The target is N-acetylmuramic acid 6-phosphate phosphatase from Gammaproteobacteria.

Target sequence: MLVIFDWDGTLIDSTGKIVGAMQAAIEGLGLPPLEDAPIQNIIGLGLPEAILKLYPHEPASVRESLRVGYSKAFVKADTVPCELYGGVETTLASLKNANMQLAVATGKSRKGLDRQLAKLGWADYFDATRCADETESKPSPLMLQQLLHELDVSVDRALMVGDTEYDLLMAKNAGMASVGVSYGAHSVAHLQTFDPVVIVDHMSELGNYVLGRL

Starting nanobody, numbered sequentially rather than by an antibody scheme: QVQLVESGGGSVQAGGSLRLSCAASGSISKFYALAWFRQAPGKGREGVAVIGFRVRYADAVKGRFTISQDNAKNTLYLQMNSLKPEDTAMYYCAADSKGQRSISLLSPEAYDYWGQGTQVTVSS

Folding the sequences together gives this model.
Amino acid sequence: MLVIFDWDGTLIDSTGKIVGAMQAAIEGLGLPPLEDAPIQNIIGLGLPEAILKLYPHEPASVRESLRVGYSKAFVKADTVPCELYGGVETTLASLKNANMQLAVATGKSRKGLDRQLAKLGWADYFDATRCADETESKPSPLMLQQLLHELDVSVDRALMVGDTEYDLLMAKNAGMASVGVSYGAHSVAHLQTFDPVVIVDHMSELGNYVLGRL
Amino acid sequence: QVQLVESGGGSVQAGGSLRLSCAASGSISKFYALAWFRQAPGKGREGVAVIGFRVRYADAVKGRFTISQDNAKNTLYLQMNSLKPEDTAMYYCAADSKGQRSISLLSPEAYDYWGQGTQVTVSS
Repeated sequence: MLVIFDWDGTLIDSTGKIVGAMQAAIEGLGLPPLEDAPIQNIIGLGLPEAILKLYPHEPASVRESLRVGYSKAFVKADTVPCELYGGVETTLASLKNANMQLAVATGKSRKGLDRQLAKLGWADYFDATRCADETESKPSPLMLQQLLHELDVSVDRALMVGDTEYDLLMAKNAGMASVGVSYGAHSVAHLQTFDPVVIVDHMSELGNYVLGRL
Repeated sequence: QVQLVESGGGSVQAGGSLRLSCAASGSISKFYALAWFRQAPGKGREGVAVIGFRVRYADAVKGRFTISQDNAKNTLYLQMNSLKPEDTAMYYCAADSKGQRSISLLSPEAYDYWGQGTQVTVSS
């Protein structure tokens, strides 16, 4: 059995920091202002794809300046570490103790993920990881297919866990079961339209769902 | 040791319905997966419907068959609607206690518990 997690908004309570860093970069470049909600809605995409959705009519050079400005603002904000959501560490430990494989499929860059894993002491914690700059952006199923191939797991025995439509649609495109979390970037009502097997309010409920089938 | 016993098979005309049951002698909630397979004469066992992390159906039965389970009764069900002559087969329930990661749940090799089967015959 394999459980695949999104990072931001699923395991790590980082959505506020992402929105704040993007707002700081937007203001610093004098770009047309955005509300927080549009920015929250693109969390989970790779950064170039996210910025294209936010500013489709700006020149590519301006969007690149925003990408650079965001990255600087986020690294500065991330000197105060994000916390794991409640129950995450305990739930992941329970899944490992039950001989589950664990993986990450994230819109974050490899550099960004590795930095945060190092801060947690989790460099070798997951059996495999895939980042947006190594593969196709969500909702393409490719990062899930790559994880399944690397770990030699049938899609029938894997579960995607995420907080956005991009996670759940990616799983649907891969023919994989999915679980939504209610506490991340996208609403419960929106997540339900992508046919998750369950939506959980706390990570311990995921643990109960997975381990209750054992 | 859990024992699986199928019932509800029989003969029906095309377009009819049947409901298969699989009674388990122990808890079914602890299996990694539960499934129905079928075997037509001279053919191998083929996956029909599976409950794993989600429900899956063979393409030939999608929209016509419904798998479900009742954990309180330790029973697996297969509701078969709009039956066709090509659905004629011996139907088996199966359970996976091992959870071998590389083996698809539509494959009979995924399953280590099997019932004796119940015959379904659909006439034109």

All structures and changes in binding described here are computed predictions, not measurements.

## Mutant 1: D96Q, L105A, L106F

Together, D96Q, L105A and L106F in CDR3 are predicted to be strongly deleterious. In the starting design, Asp96 forms a salt bridge with target Arg157, Leu105 rests against target Asp156 and Arg157, and Leu106 only grazes Asp156. The mutant cannot be placed reliably on the target. Losing both a charge pair and nonpolar bulk is a plausible cause, though the individual effects cannot be separated.

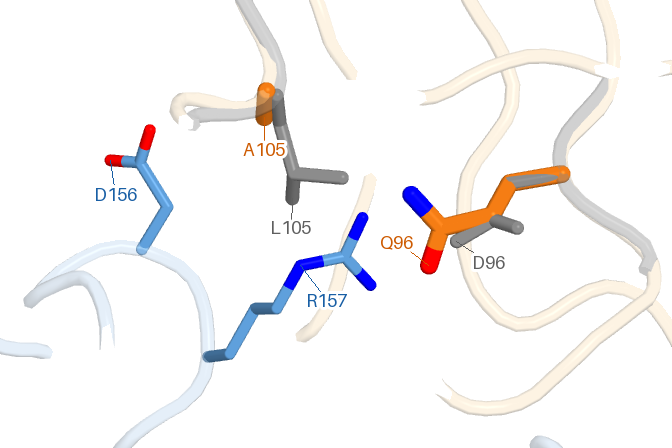
L105A and D96Q overlaid on the earlier pose, with old side chains gray, new ones orange, and target Asp156 and Arg157 blue. Here and below, any dashes link polar atoms that lie close in one sampled model; some don't hold up in repeat predictions, and the text doesn't count them.

## Mutant 2: S102G

Predicted affinity decreases with S102G. The CDR3 serine sits against target Asp152, which glycine hardly reaches. Removing the side chain probably sacrifices a useful contact and may also loosen the loop.

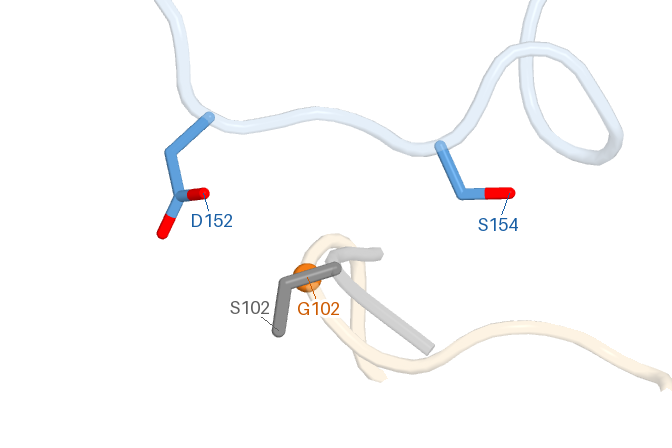
S102G beside target Asp152 and Ser154.

## Mutant 3: R54V, S102T, I103E

The predicted effect of R54V, S102T and I103E is strongly negative, and no dependable binding geometry emerges. Valine cannot reproduce the hydrogen bond from CDR2's Arg54 to the backbone of target Gly175. In CDR3, threonine adds a branch beside target Asp152, while glutamate adds charge where the Ile103 backbone bonds to target Arg157. Any of these could contribute.

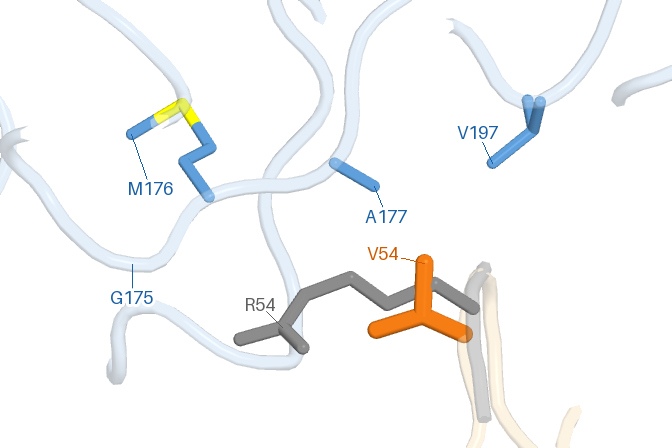
R54V with target Gly175, Met176, Ala177 and Val197.

## Mutant 4: R54T, S102R, S104N

Combining R54T, S102R and S104N is predicted to weaken binding greatly. Besides altering the residues that meet target Gly175 and Asp152, it replaces Ser104, a hydrogen-bond partner of target Asp156. Asparagine can also form hydrogen bonds, but with a different reach. The modelled complex is too uncertain to show which change matters.

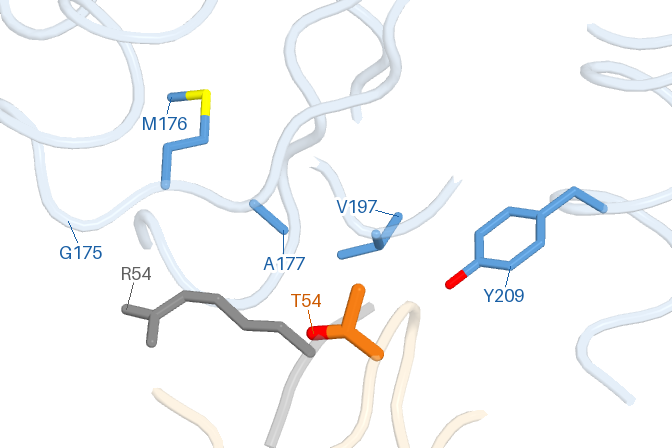
R54T near target Gly175, Ala177, Val197 and Tyr209.

## Mutant 5: D96E

D96E is predicted to be deleterious. Glutamate keeps the salt bridge to target Arg157, so the contacts alone do not explain the result. Its extra methylene may make the same pairing less comfortable.

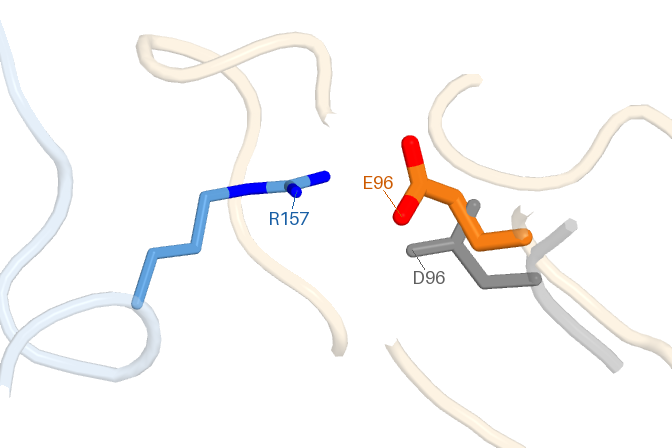
D96E beside target Arg157.

## Mutant 6: S29L

In CDR1, S29L has a negative predicted effect. Ser29 makes only glancing contact with target Gly212 and Arg213, yet with leucine the nanobody's placement becomes uncertain. Such light contacts offer little explanation, although a larger, nonpolar residue might disturb the loop.

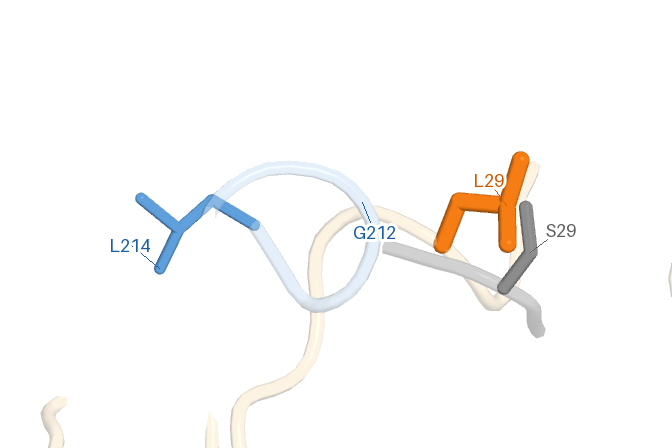
S29L near target Gly212 and Leu214.

## Mutant 7: G52K, F53L, G99M

Predicted affinity decreases sharply with G52K, F53L and G99M. In CDR2, the Gly52 backbone bonds to target Arg213, and Phe53 nestles among target Met1, Arg157, Ala158 and Leu159. CDR3's Gly99 lightly brushes Met1 and Arg157. The mutant finds no convincing fit, perhaps because it loses the aromatic ring, or because a long side chain crowds a former glycine site.

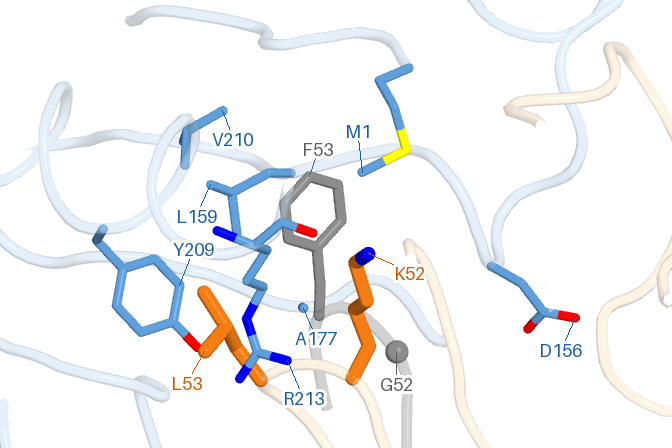
F53L and G52K overlaid on the earlier pose, with target Met1, Leu159, Tyr209 and Arg213.

## Mutant 8: F53P

F53P alone is predicted to be highly deleterious, leaving the binding mode unresolved. Beyond its ring contacts, Phe53 hydrogen-bonds through its backbone to target Tyr209. Proline removes the aromatic surface, lacks an amide hydrogen and constrains the backbone, so it could upset both roles. The starting design remains the current lead.

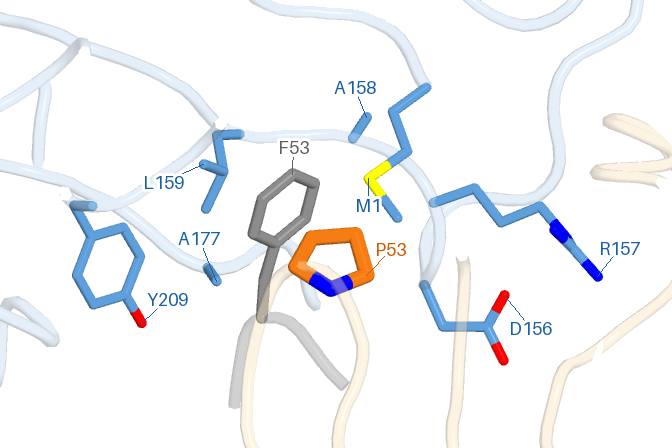
F53P among target Met1, Arg157, Ala158, Leu159 and Tyr209.

## Mutant 9: K98N, R101K, L106F

The CDR3 substitutions K98N, R101K and L106F are predicted to strengthen binding, and all three enter the current lead. Lys101 preserves arginine's contacts with target Gln101, Val153 and Ser154, and adds a hydrogen bond to the backbone of target Leu151. Its compact amine may suit that carbonyl better.

Binder position 98 has no consistent contact before or after, and position 106 still only skims target Asp156. The new bond is an attractive explanation, but R101K is not tested alone.

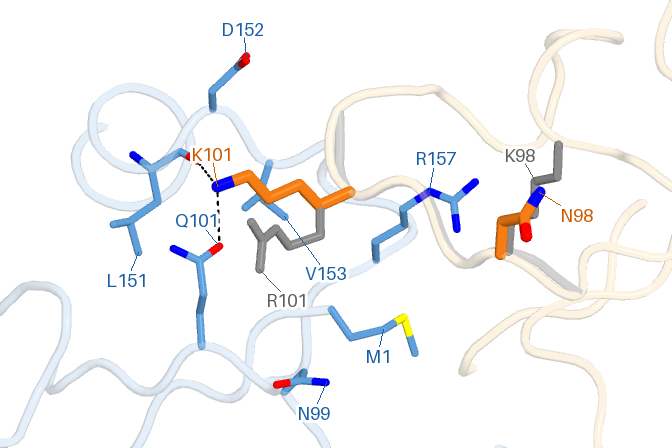
R101K and K98N with target Met1, Gln101, Leu151, Val153 and Arg157.

## Mutant 10: R54S

Predicted affinity increases with R54S, which is carried forward. Serine gives up the bond to the backbone of target Gly175 and makes only faint contact with target Ala177 and Val197. Binder Arg56 takes over the Gly175 bond, leaving its salt bridge with target Asp156. Shortening one arginine apparently lets its neighbor adopt a more favorable role.

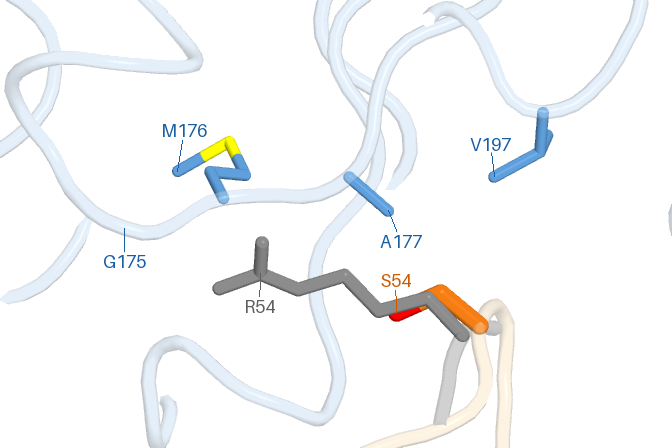
R54S beside target Gly175, Met176, Ala177 and Val197.

## Mutant 11: L105R

L105R has a large negative predicted effect, and the nanobody no longer docks in a well-defined way. Leu105 lies against target Asp156 and Arg157, with its backbone bonded to Asp156. Arginine probably spoils that snug fit while bringing a positive charge close to Arg157.

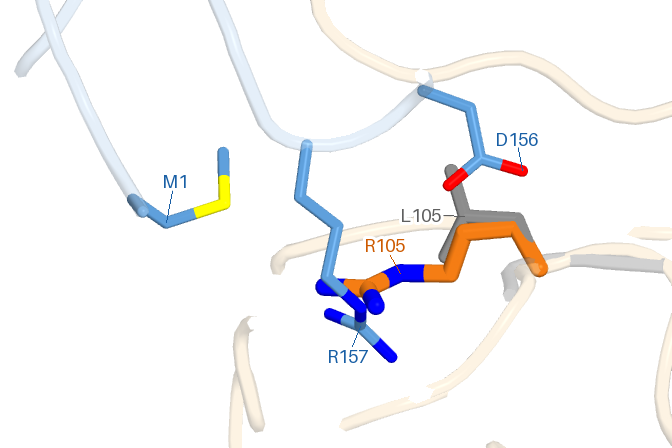
L105R overlaid on the earlier pose, with target Met1, Asp156 and Arg157.

## Mutant 12: G99R

G99R is predicted to be beneficial and joins the current lead. Glycine scarcely meets target Met1 and Arg157, and arginine has no lasting target contact at all. Elsewhere, binder Tyr32 gains contact with target Met100 and a hydrogen bond to the backbone of target Ala98, while binder Ile51 settles against target Arg213. Binder Lys101 loses its packing against target Gln101 and Val153.

The benefit looks indirect: replacing a flexible glycine may reshape CDR3 and adjust how the nanobody sits.

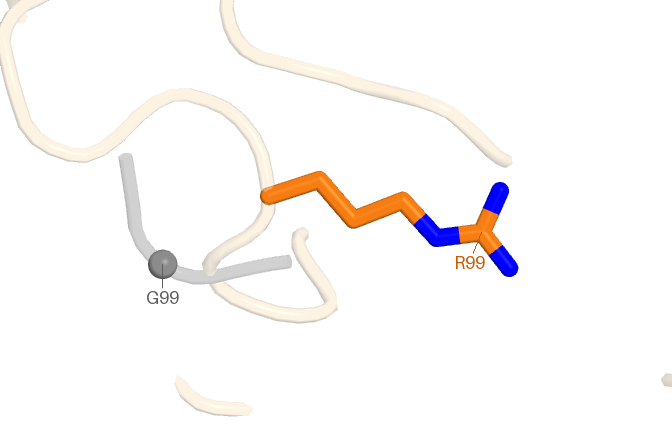
G99R with the old binder overlaid on the new pose, and no target residue close enough to draw.

## Mutant 13: Y32S, A33G, I51Q

Y32S, A33G and I51Q are predicted to weaken binding substantially. Ser32 still meets target Met1 but loses Ala98, Met100 and Leu214. Gly33 drops a marginal contact with Met1, and Gln51 hardly engages target Arg213, whose backbone also loses a bond from framework Gln69. The combined loss of aromatic reach and nonpolar surface probably accounts for the decline.

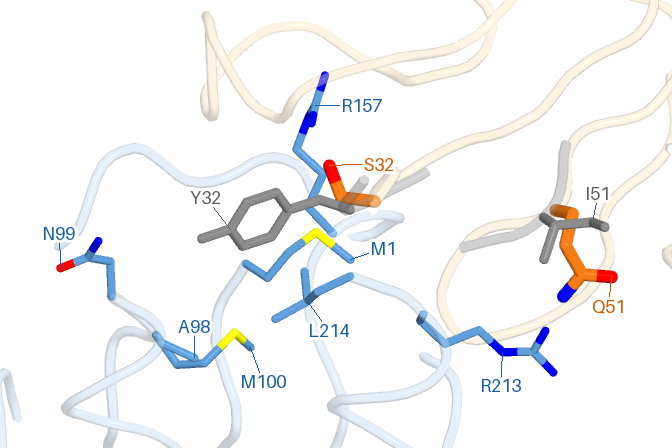
Y32S and I51Q with target Met1, Ala98, Met100, Arg213 and Leu214.

## Mutant 14: F53W

With F53W, predicted affinity decreases steeply. Tryptophan retains phenylalanine's contacts, which by now include target Val210, and also presses against target Tyr209 and Arg213. Binder Arg56 regains its salt bridge to target Asp156. However, binder Tyr32 loses target Ala98 and Met100, and binder Ile51 loses Arg213. The larger ring seems to gain its contacts at the expense of other binder residues.

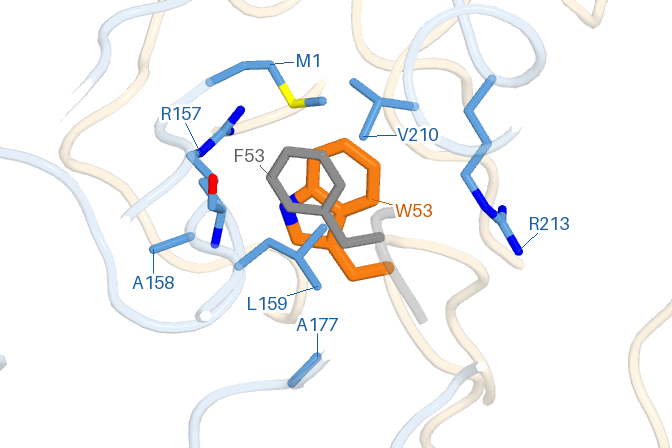
F53W among target Met1, Arg157, Leu159, Val210 and Arg213.

## Mutant 15: S102Y

The predicted effect of S102Y is negative. Tyrosine still lies against target Asp152, and binder Lys101 gains contacts with target Gln101, Val153 and Arg157. Meanwhile, binder Lys30 and Tyr32 lose their hold on target Leu214, as binder Ile51 does on target Arg213. Extra bulk in CDR3 may tip the nanobody away from the target's C-terminal end.

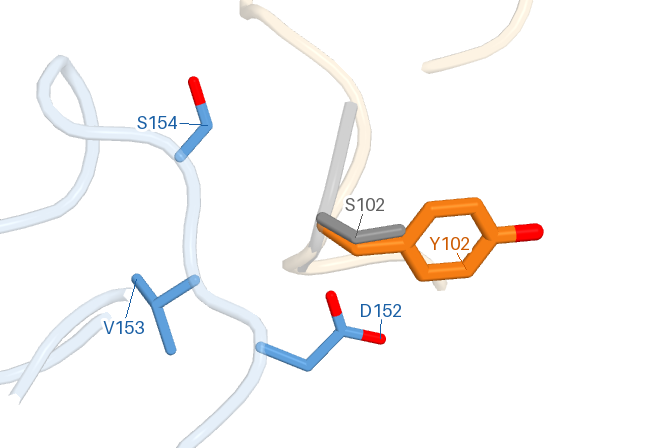
S102Y beside target Asp152, Val153 and Ser154.

## Mutant 16: R56L

R56L is predicted to be severely deleterious. Leucine's side chain cannot donate arginine's hydrogen bond to the backbone of target Gly175, and it merely brushes target Asp156. Binder Ile51 also parts from target Arg213, and framework Gln69 and Asn71 lose their bonds to the backbones of target Arg213 and Gly212. This suggests that Arg56 helps position that whole side of the nanobody.

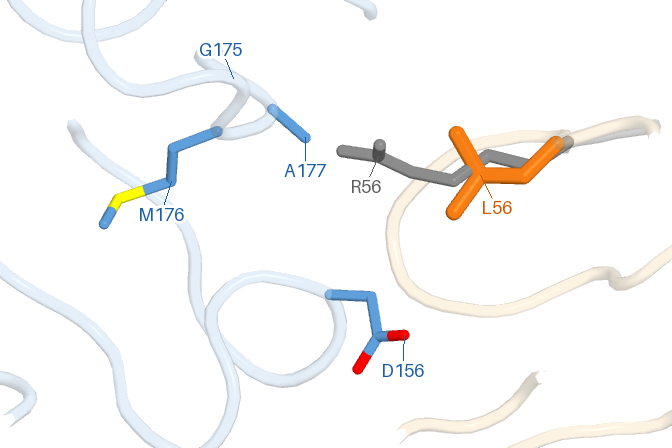
R56L with target Asp156, Gly175, Met176 and Ala177.

## Mutant 17: F31W, I51D, F53M

F31W, I51D and F53M together have a strongly negative predicted effect. Trp31, like the CDR1 phenylalanine it replaces, only skims target Arg213 and Leu214. Asp51 trades packing for a salt bridge with Arg213, and Met53 loses target Val210.

The backbone of binder Lys101 gains a bond to target Arg157, but binder Lys30, Tyr32 and Gln69 lose theirs to the target backbone. A new charge pair apparently cannot compensate for a poorer overall fit.

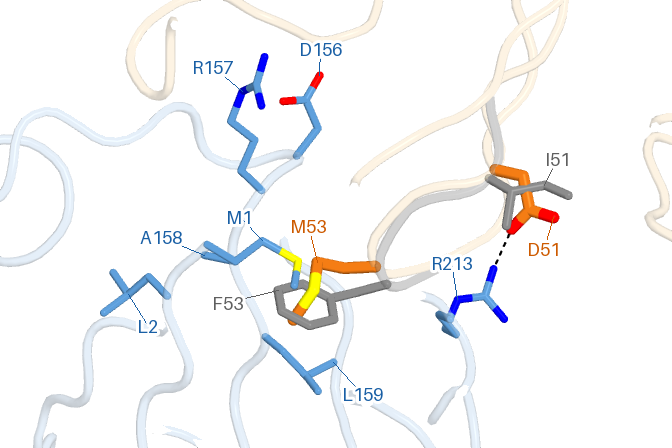
F53M and I51D with target Met1, Arg157, Leu159 and Arg213.

## What this target wants from a binder

The best design is mutant 12, carrying R54S, K98N, G99R, R101K and L106F. It is predicted to bind far better than the starting nanobody, and its interface is modelled with confidence.

Final sequence: QVQLVESGGGSVQAGGSLRLSCAASGSISKFYALAWFRQAPGKGREGVAVIGFSVRYADAVKGRFTISQDNAKNTLYLQMNSLKPEDTAMYYCAADSNRQKSISLFSPEAYDYWGQGTQVTVSS

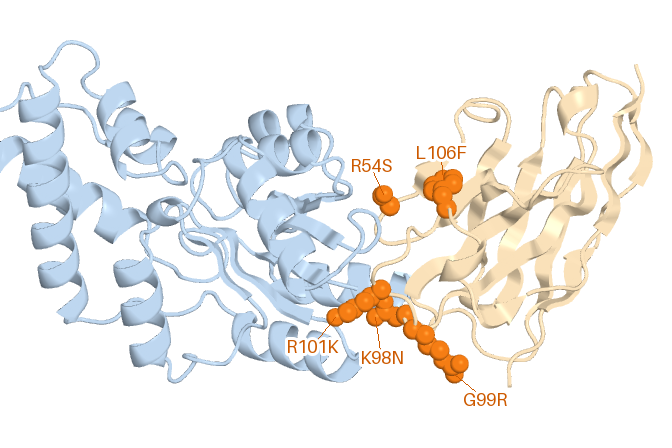
The final complex, with the target pale blue, the binder pale orange and side chains that differ from the start as orange spheres.

The predictions favor a CDR3 that closely follows the target from Leu151 to Arg157. On the binder, that means aspartate at 96 to pair with Arg157, serine rather than glycine or tyrosine at 102, and nonpolar leucine rather than arginine at 105. Lys101 and Ser104 supply hydrogen bonds, as does Asn98, which reaches target Met1 and Arg157 in the final model. Arginine is preferred to glycine at binder position 99, apparently for indirect reasons.

In CDR2, the predictions favor phenylalanine at 53 for the patch around target Met1, Leu159 and Val210, and a small serine at 54, with Arg56 bonding to target Gly175. Aromatic Tyr32 and nonpolar Ile51 help the binder hold the target's C-terminal end, although both are substituted only in combinations.

The predictions argue against proline or tryptophan at 53, leucine at 29 or 56, and a longer acid at 96. More broadly, they disfavor adding local contacts at the cost of those around target Arg213 and Leu214.